Shaping a nanobody against a DUF4864 domain

We begin with a nanobody that lays its CDR3 loop along a strand of its target, backbone to backbone, while CDR1, CDR2 and a little of the framework rest on the hydrophobic side chains nearby. The target is a DUF4864 domain-containing protein from Cyanophyceae, or possibly one domain of it. Every structure and every effect on binding here is a prediction model's guess, presumably a reasonable one, and nothing has been measured.

Here is the target: MSNEITNTDKEAIRRIIIAQIEAFKADDGIQAFLYAAPTIRQQFKSVGNFMRMVRGSYQAVYRPRSVLFGELNEMQGMPAQTVYLMAQTGEIVKAVYLMQQQPSKDWRIAGCFLMPMEEI

And here is the starting nanobody: QVQLQESGGGLVQPGSSLRLSCAASGFDFDNYLMAWVRQAPGKGPEWVSSIIWVYGLTWYATSVKGRFSISRDNPSKTLYLQMNSLRPEDSAVYYCARGPLFGPVTGTDYRGQGTQVTVSS

Predicted structure:
């Protein structure tokens, strides 16, 4: 099996990230929470807690005007996908999505860390 | 439960260095963003720096960039802050803090009791 992330893996990772954003846009909290890896689900404990946090703190993820994929880096065996999100205000937010492959070979989001761009 | 214990503060002269440590327990340290936050008397908390477990992913407040260095040791569940070229305005209680797995790098949900850093001539 490959020691690096394949093009098929890259496409699958992008699809999971887009699918979660689409679930947020539809206010489908159950589906949005299912794209998260078990560690995130354990931290938030419920769909309601997760969605409350996203709505309150992550408008660029909850309702992005645009999504632009950046570099995908493998760090300690866990792919880190950079994503640039344009908030409804027009501000650009840099997100780093940590991705975890499940036993089923599906990908799930194990972390999502947001920082405004210092300068564009 | 979540426990964060800071140490390494003290009274130093301007231009000095200090290294703060934070022992963490009661949660899966290896998979959390960790941060340092400081608070000077009569002021609100100020985010200083954050680090996730993935090497090379750190963030700094502009006031400390180039002078402070955040690091972590996951096997020992310890967070560090190396503070160089200390200035009187760095005087504050420094708190070790945990961020969420999904959140802004400046966000925190737990912090320790803090360690005092005083920079005075």
């Amino acid at each position: 099996m490959s020691n690096e992330i394949t093009n098929t893996d890259k496409e699958a990772i992008r699809r999971i990230i887009i699918a979660q954003i689409e679930a947020f846009k539809a206010d489908d909290g159950i589906q949005a929470f299912l794209y998260a890896a078990p560690t995130i689900r354990q931290q938030f404990k419920s769909v309601g807690n997760f969605m409350r946090m996203v709505r309150g703190s992550y408008q660029a993820v909850y309702r992005p005007r645009s999504v632009l994929f950046g570099e995908l880096n493998e760090m300690q065996g866990m792919p880190a996908q950079t994503v640039y999100l344009m908030a409804q205000t027009g501000e650009i937010v840099k997100a780093v999505y940590l991705m975890q492959q499940q036993p089923s070979k599906d990908w799930r989001i194990a972390g999502c860390f947001l920082m405004p761009m210092e300068e564009i | 439960q979540v426990q964060l214990q800071e140490s390494g503060g003290g009274l130093v002269q301007p231009g000095s260095s200090l290294r703060l440590s934070c022992a963490a327990s009661g949660f899966d340290f290896d998979n959390y963003l960790m941060a340092w936050v400081r608070q000077a008397p009569g002021k609100g908390p100020e985010w200083v720096s954050s680090i996730i477990w993935v090497y090379g992913l750190t963030w700094y407040a502009t006031s400390v960039k180039g002078r402070f260095s955040i690091s972590r040791d996951n096997p020992s569940k310890t967070l560090y802050l190396q503070m160089n070229s200390l200035r009187p305005e760095d005087s504050a209680v420094y708190y070790c803090a945990r961020g969420p797995l999904f959140g802004p790098v400046t966000g925190t949900d737990y912090r320790g009791q803090g360690t005092q850093v005083t920079v005075s001539s």

Residues are numbered sequentially along each chain, without an antibody numbering scheme. In CDR3, the backbones of Leu101, Gly103 and Val105 pair with the stretch of target backbone from Cys112 to Leu114, and Phe102 reaches in among the target's helices. The binder's Leu33, Ile52 and Val105 gather around target Phe113. Its Trp47 and Trp59 meet target Met115, and its Trp53 lies on target Met78 and Leu98. At each step, a script makes a substitution in the best design so far, which we call the baseline.

The first step is F102L, in CDR3, and the modelled interface deteriorates sharply. The phenylalanine sits in a hydrophobic pocket lined by the target's Phe44, Phe50, Met53, Val54, Tyr58 and Cys112. With leucine, the nanobody can no longer be placed reliably. Leucine is hydrophobic too, so the pocket probably also needs the size and flat face of a ring.

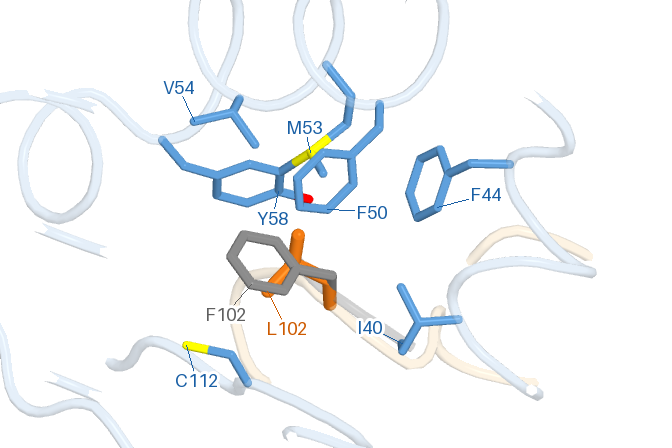
F102L near target residues including Phe44, Phe50, Val54 and Tyr58, with the old side chain in gray, the new one in orange and the target's residues in blue. Only one of the repeated predictions is pictured each time, with dashes for its possible hydrogen bonds; the text counts only contacts that most of the models share.

Next door, L101Y makes the modelled interface deteriorate. Leu101 rests against the target's Thr39, Ile40 and Gln43, while its backbone hydrogen-bonds to Gln43 and Cys112. The tyrosine variant has no dependable position on the target. One reading is that a longer, stiffer side chain cannot fit here while the backbone keeps those bonds.

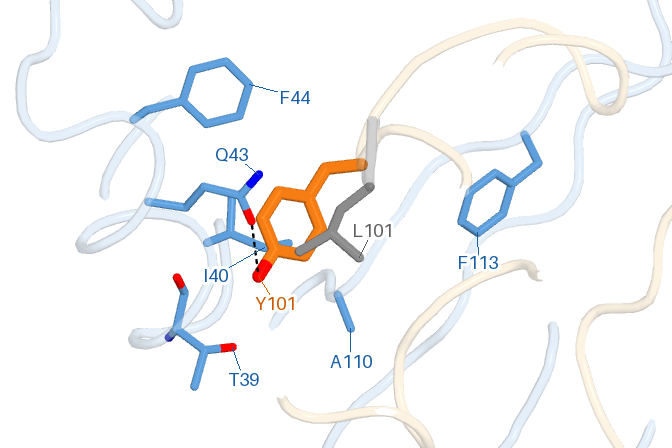
L101Y with target Thr39, Ile40, Gln43, Phe44, Ala110 and Phe113.

With G103Q, the modelled interface also deteriorates. Gly103 makes backbone hydrogen bonds with the target's Cys112 and Leu114, and once it becomes glutamine, the arrangement of the complex is uncertain. Glycine allows a close approach and unusual backbone angles, and either may matter for this pairing.

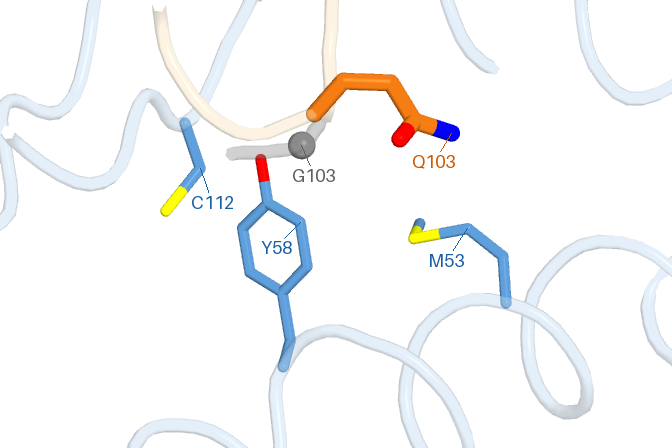
G103Q beside target Met53, Tyr58 and Cys112.

Over in CDR2, I52W brings a large deterioration of the modelled interface. Ile52 leans on the ring of target Phe113, whereas the tryptophan variant finds no convincing placement. Other binder side chains already surround that ring, so there is plausibly no room for an indole.

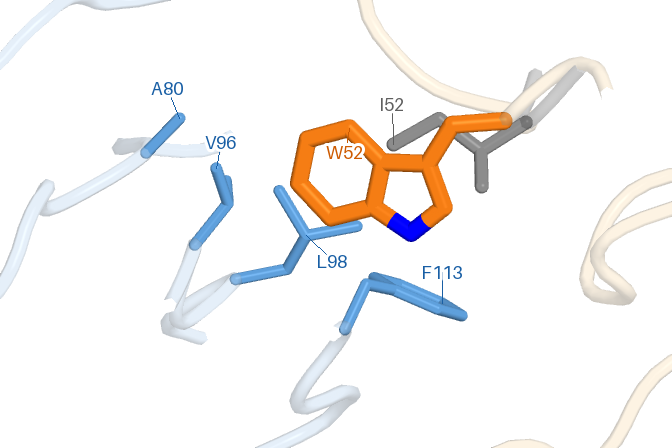
I52W, laid onto the baseline's pose, with target Ala80, Val96, Leu98 and Phe113.

At the same position we have I52M, and again the modelled interface deteriorates badly. The contact with target Phe113 gives way to a complex too uncertain to read. Methionine has about the volume of isoleucine but is longer, unbranched and more flexible, which suggests that shape matters here as well as bulk.

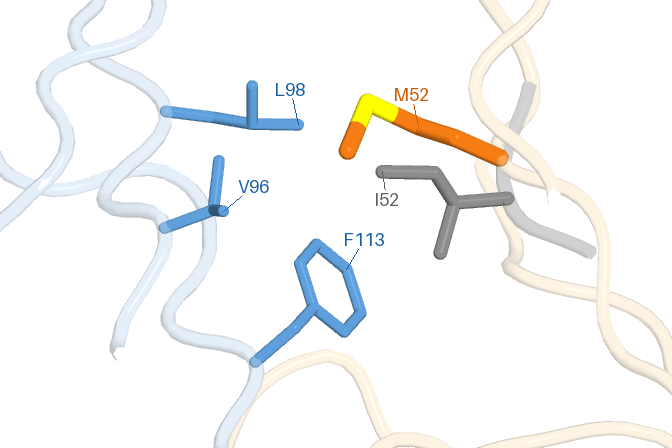
I52M beside target Val96, Leu98 and Phe113.

In CDR1, the substitution Y32L causes the modelled interface to deteriorate severely. Tyr32 has no consistent contact with the target in this baseline, yet with leucine the whole nanobody lacks a clear placement. The contacts do not explain this, though the ring might support the binder's own loops.

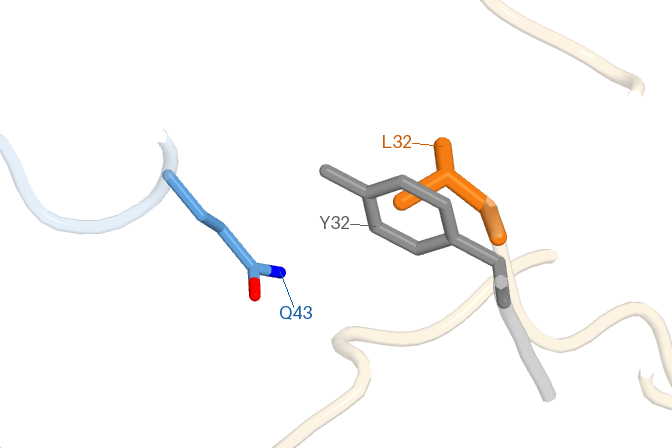
Y32L near target Gln43.

Back in CDR3, G103E gives a steep deterioration in the modelled interface. Where glycine pairs with target Cys112 and Leu114, glutamate leaves no trustworthy structure. Like glutamine, it adds a side chain where there was none, and the cost of bringing a charge near a hydrophobic surface may explain its larger penalty.

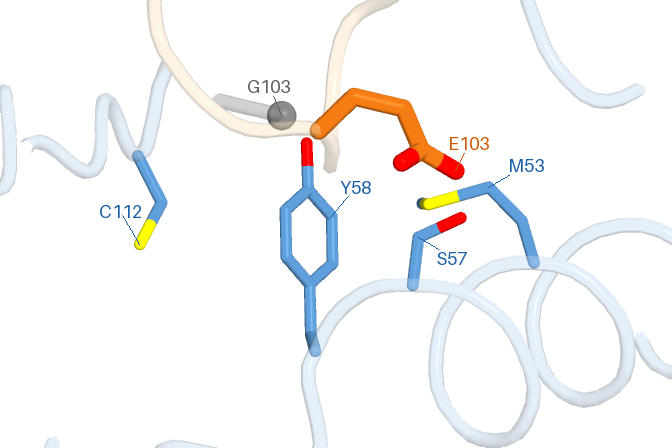
G103E, laid onto the baseline's pose, with target Met53, Ser57, Tyr58 and Cys112.

Then comes F102D, under which the modelled interface deteriorates greatly. The ring that sits among target Phe44, Phe50 and their neighbours is gone, and no reliable arrangement emerges. Aspartate is short and charged, so it would presumably leave the pocket unfilled and give up its surrounding water for little in return.

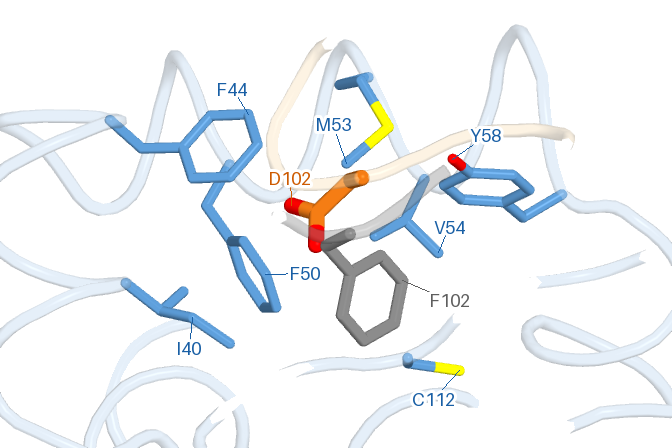
F102D, laid onto the baseline's pose, among target residues including Phe44, Phe50, Val54 and Tyr58.

We return to CDR1 for Y32H, and the modelled interface deteriorates, though less than with leucine. Neither tyrosine nor histidine holds a lasting contact with the target, so again the contacts give no answer. Perhaps histidine's flat ring preserves part of what tyrosine does.

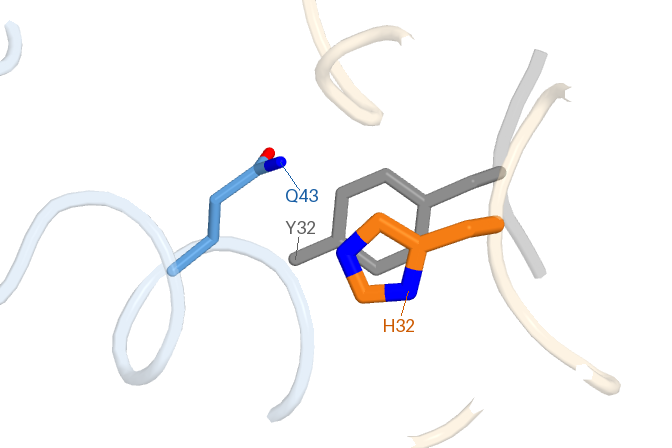
Y32H near target Gln43.

The modelled interface's next test is L57W, in CDR2, and it deteriorates. Leu57 only grazes target Val96, while tryptophan settles against target Met75. That looks like a gain, and the contacts leave the cost unexplained. A new contact for one side chain does not guarantee a better interface overall.

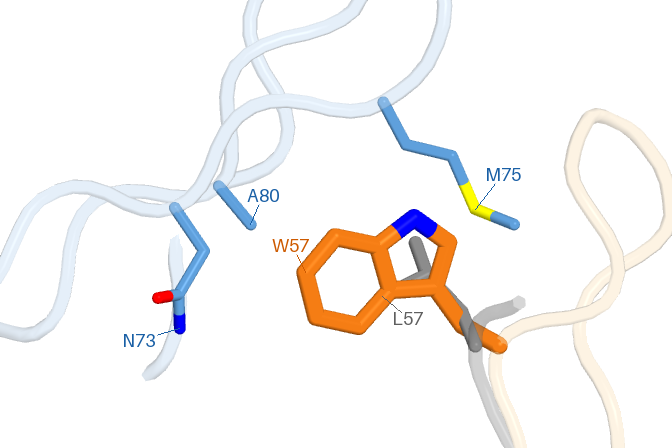
L57W with target Asn73, Met75 and Ala80, the old binder laid onto the new pose.

With I52Y, the modelled interface deteriorates heavily. Isoleucine's fit against target Phe113 is replaced by an unresolved complex. Tyrosine, tryptophan and methionine all reach farther than isoleucine, so limited space is a reasonable inference for all three.

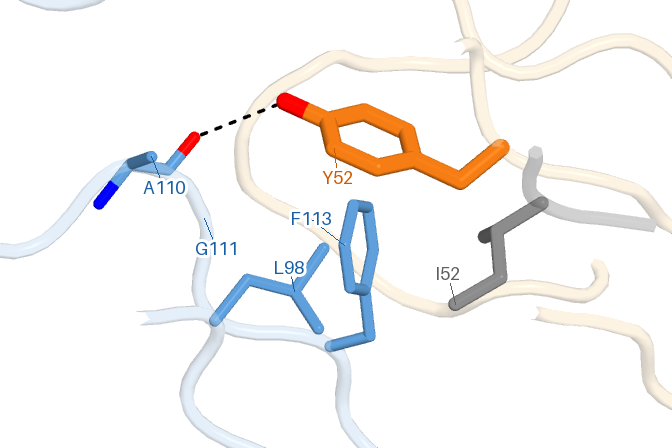
I52Y with target Leu98, Ala110, Gly111 and Phe113.

P100Q, in CDR3, leaves the modelled interface essentially unchanged. Proline brushes the target's Gln43 and Phe113, and glutamine brushes only Phe113. Proline's rigid ring seems dispensable in this baseline, but the substitution offers no advantage and is not kept.

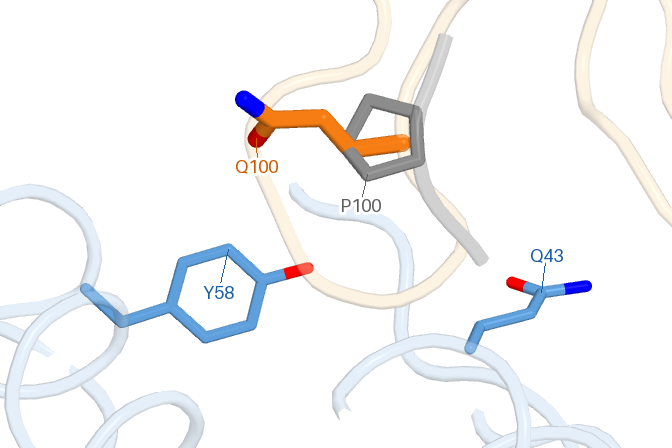
P100Q with target Gln43 and Tyr58.

After V54G, in CDR2, the modelled interface holds about level. The binder's valine makes only glancing contact with target Met75, and glycine makes no regular contact at all, so there is apparently little to lose. The starting design is still our baseline.

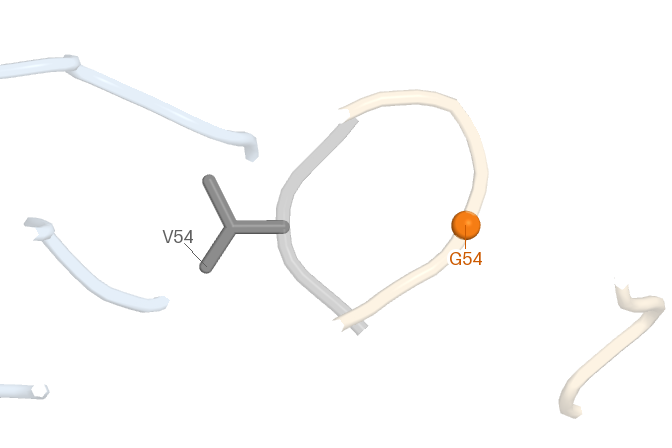
V54G, with the old binder laid onto the new pose and no target residue close enough to be drawn.

Now take I52V: the modelled interface improves greatly. Valine still rests on target Phe113, and new contacts appear elsewhere in CDR2, with the binder's Trp59 reaching Phe113 and its Tyr55 meeting target Gln76. Valine keeps isoleucine's branch next to the backbone but is one carbon smaller. That trimming probably lets the loop settle closer to the target, which fits the poor showing of the longer side chains. Val52 is carried forward in the new baseline.

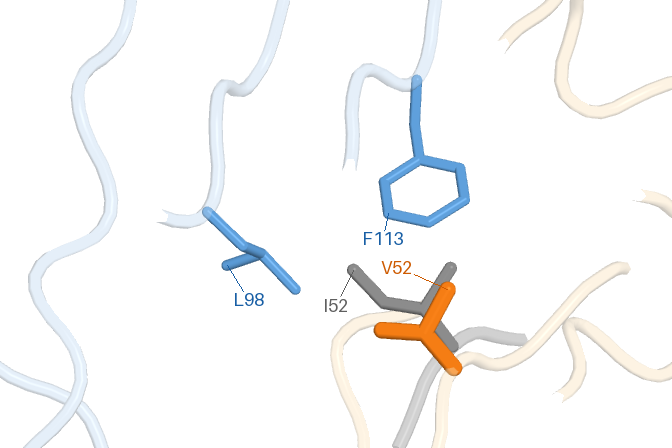
I52V beside target Leu98 and Phe113.

From there, Y55S in CDR2 makes the modelled interface deteriorate. Tyr55 lies against target Gln76, whereas serine merely skims Met75 and Gln76. Both side chains offer a hydroxyl, so the missing ingredient is likely the reach and broad surface of the ring. Tyrosine stays.

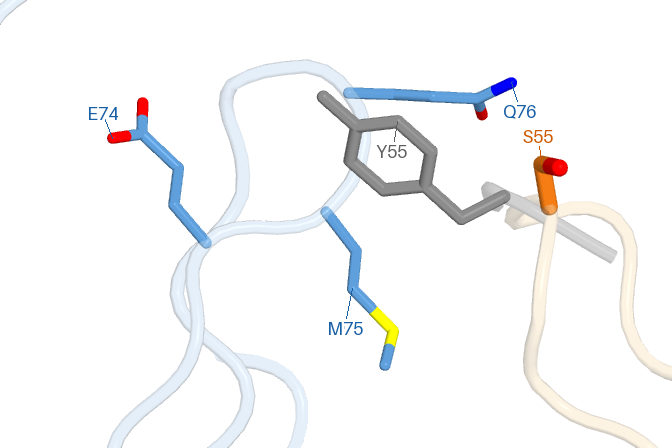
Y55S with target Glu74, Met75 and Gln76.

In CDR3, P104R improves the modelled interface. Proline simply rests on target Tyr58. Arginine keeps that contact, adds a hydrogen bond from its side chain to the backbone of target Ser57, and bonds to Tyr58 through its own backbone. A long side chain with a polar tip suits this rim of the pocket, since it can lie along a ring and still reach a backbone carbonyl. The binder's Phe102 loses touch with Tyr58, but the gains appear to outweigh that, and Arg104 joins Val52 in the baseline.

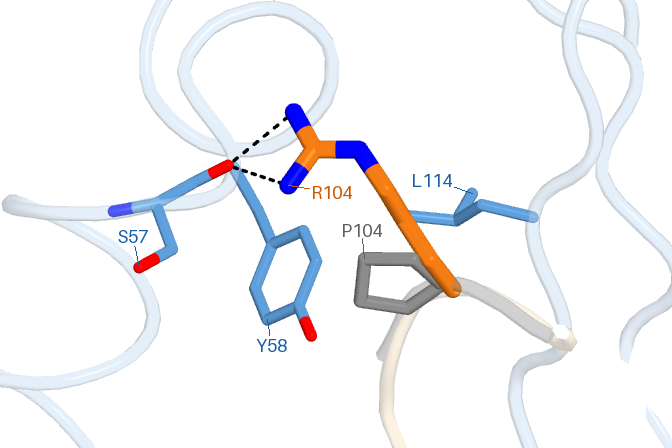
P104R with target Ser57, Tyr58 and Leu114.

Farther along CDR3, G107E makes no appreciable difference to the modelled interface. Glycine has no regular partner, while glutamate hydrogen-bonds to target Tyr58. Elsewhere, the binder's Trp53 gains target Phe113, and its Val54 gains target Met78 and Leu98. However, its Asn31 and Tyr32 let go of target Gln43, and its Pro100 leaves target Phe44. The gains and losses seem to cancel, and we keep glycine.

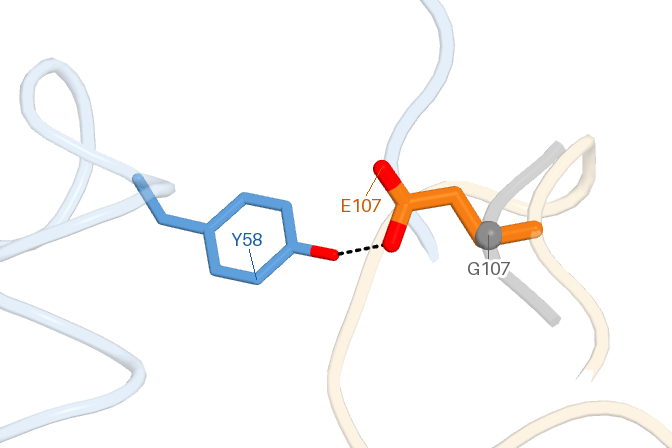
G107E beside target Tyr58.

With Y32R, in CDR1, the modelled interface deteriorates sharply. In the current baseline Tyr32 does lie against target Gln43, and arginine trades that for a hydrogen bond to the same residue. The binder's Trp53 and Val54 pick up target Phe113 and Met78, respectively. Against that, its Asn31 loses a backbone bond to Gln43, its Trp47 leaves target Met115, and its Leu57 leaves target Leu98. Taken with leucine and histidine, this suggests that tyrosine helps seat the nanobody as a whole, so it remains.

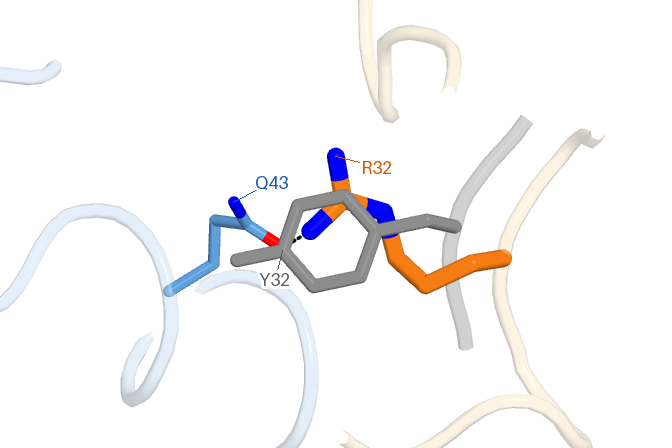
Y32R beside target Gln43.

The best design overall therefore carries I52V and P104R. Its modelled interface is greatly improved over the start and is predicted with confidence, though whether it really binds is unknown.

Here is its sequence: QVQLQESGGGLVQPGSSLRLSCAASGFDFDNYLMAWVRQAPGKGPEWVSSIVWVYGLTWYATSVKGRFSISRDNPSKTLYLQMNSLRPEDSAVYYCARGPLFGRVTGTDYRGQGTQVTVSS

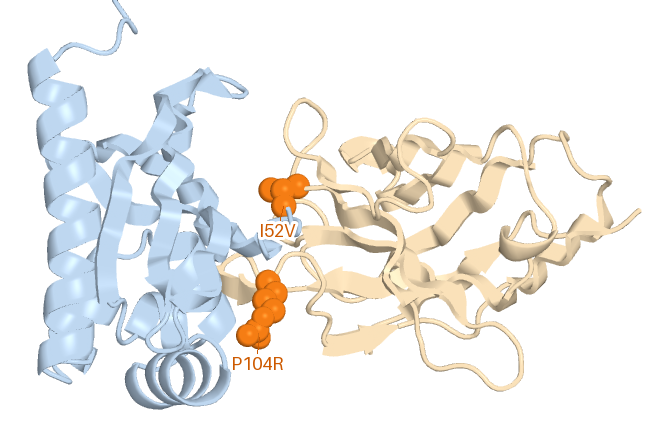
The whole final complex, with the target in pale blue, the binder in pale orange and the side chains changed by I52V and P104R as orange spheres.

So what does this target want from a binder? The predictions favor a CDR3 whose backbone pairs with target Cys112 and Leu114, using leucine at binder position 101, glycine at 103 and valine at 105. They favor an aromatic ring at 102 for the pocket around target Phe44 and Phe50, and arginine at 104 for hydrogen bonds at the rim, by target Ser57 and Tyr58.

Around target Phe113 and Met115, they favor a close hydrophobic fit, with a small, branched valine at binder position 52. The binder's Leu33, Trp47, Trp53 and Trp59 cover this face too, although they, like Val105, were never varied. Tyrosine is the preferred residue of those tried at both 32 and 55, where it lies against target Gln43 and Gln76, respectively.

The predictions argue against longer side chains at 52, large rings at 57 or 101, glutamine or glutamate at 103, and giving up the ring at 102. Positions 54, 100 and 107 each tolerate the one substitution tried, without benefit. What they favor overall is to preserve the backbone pairing, keep the pocket filled, avoid crowding target Phe113, and place new polar contacts at the pocket's edge.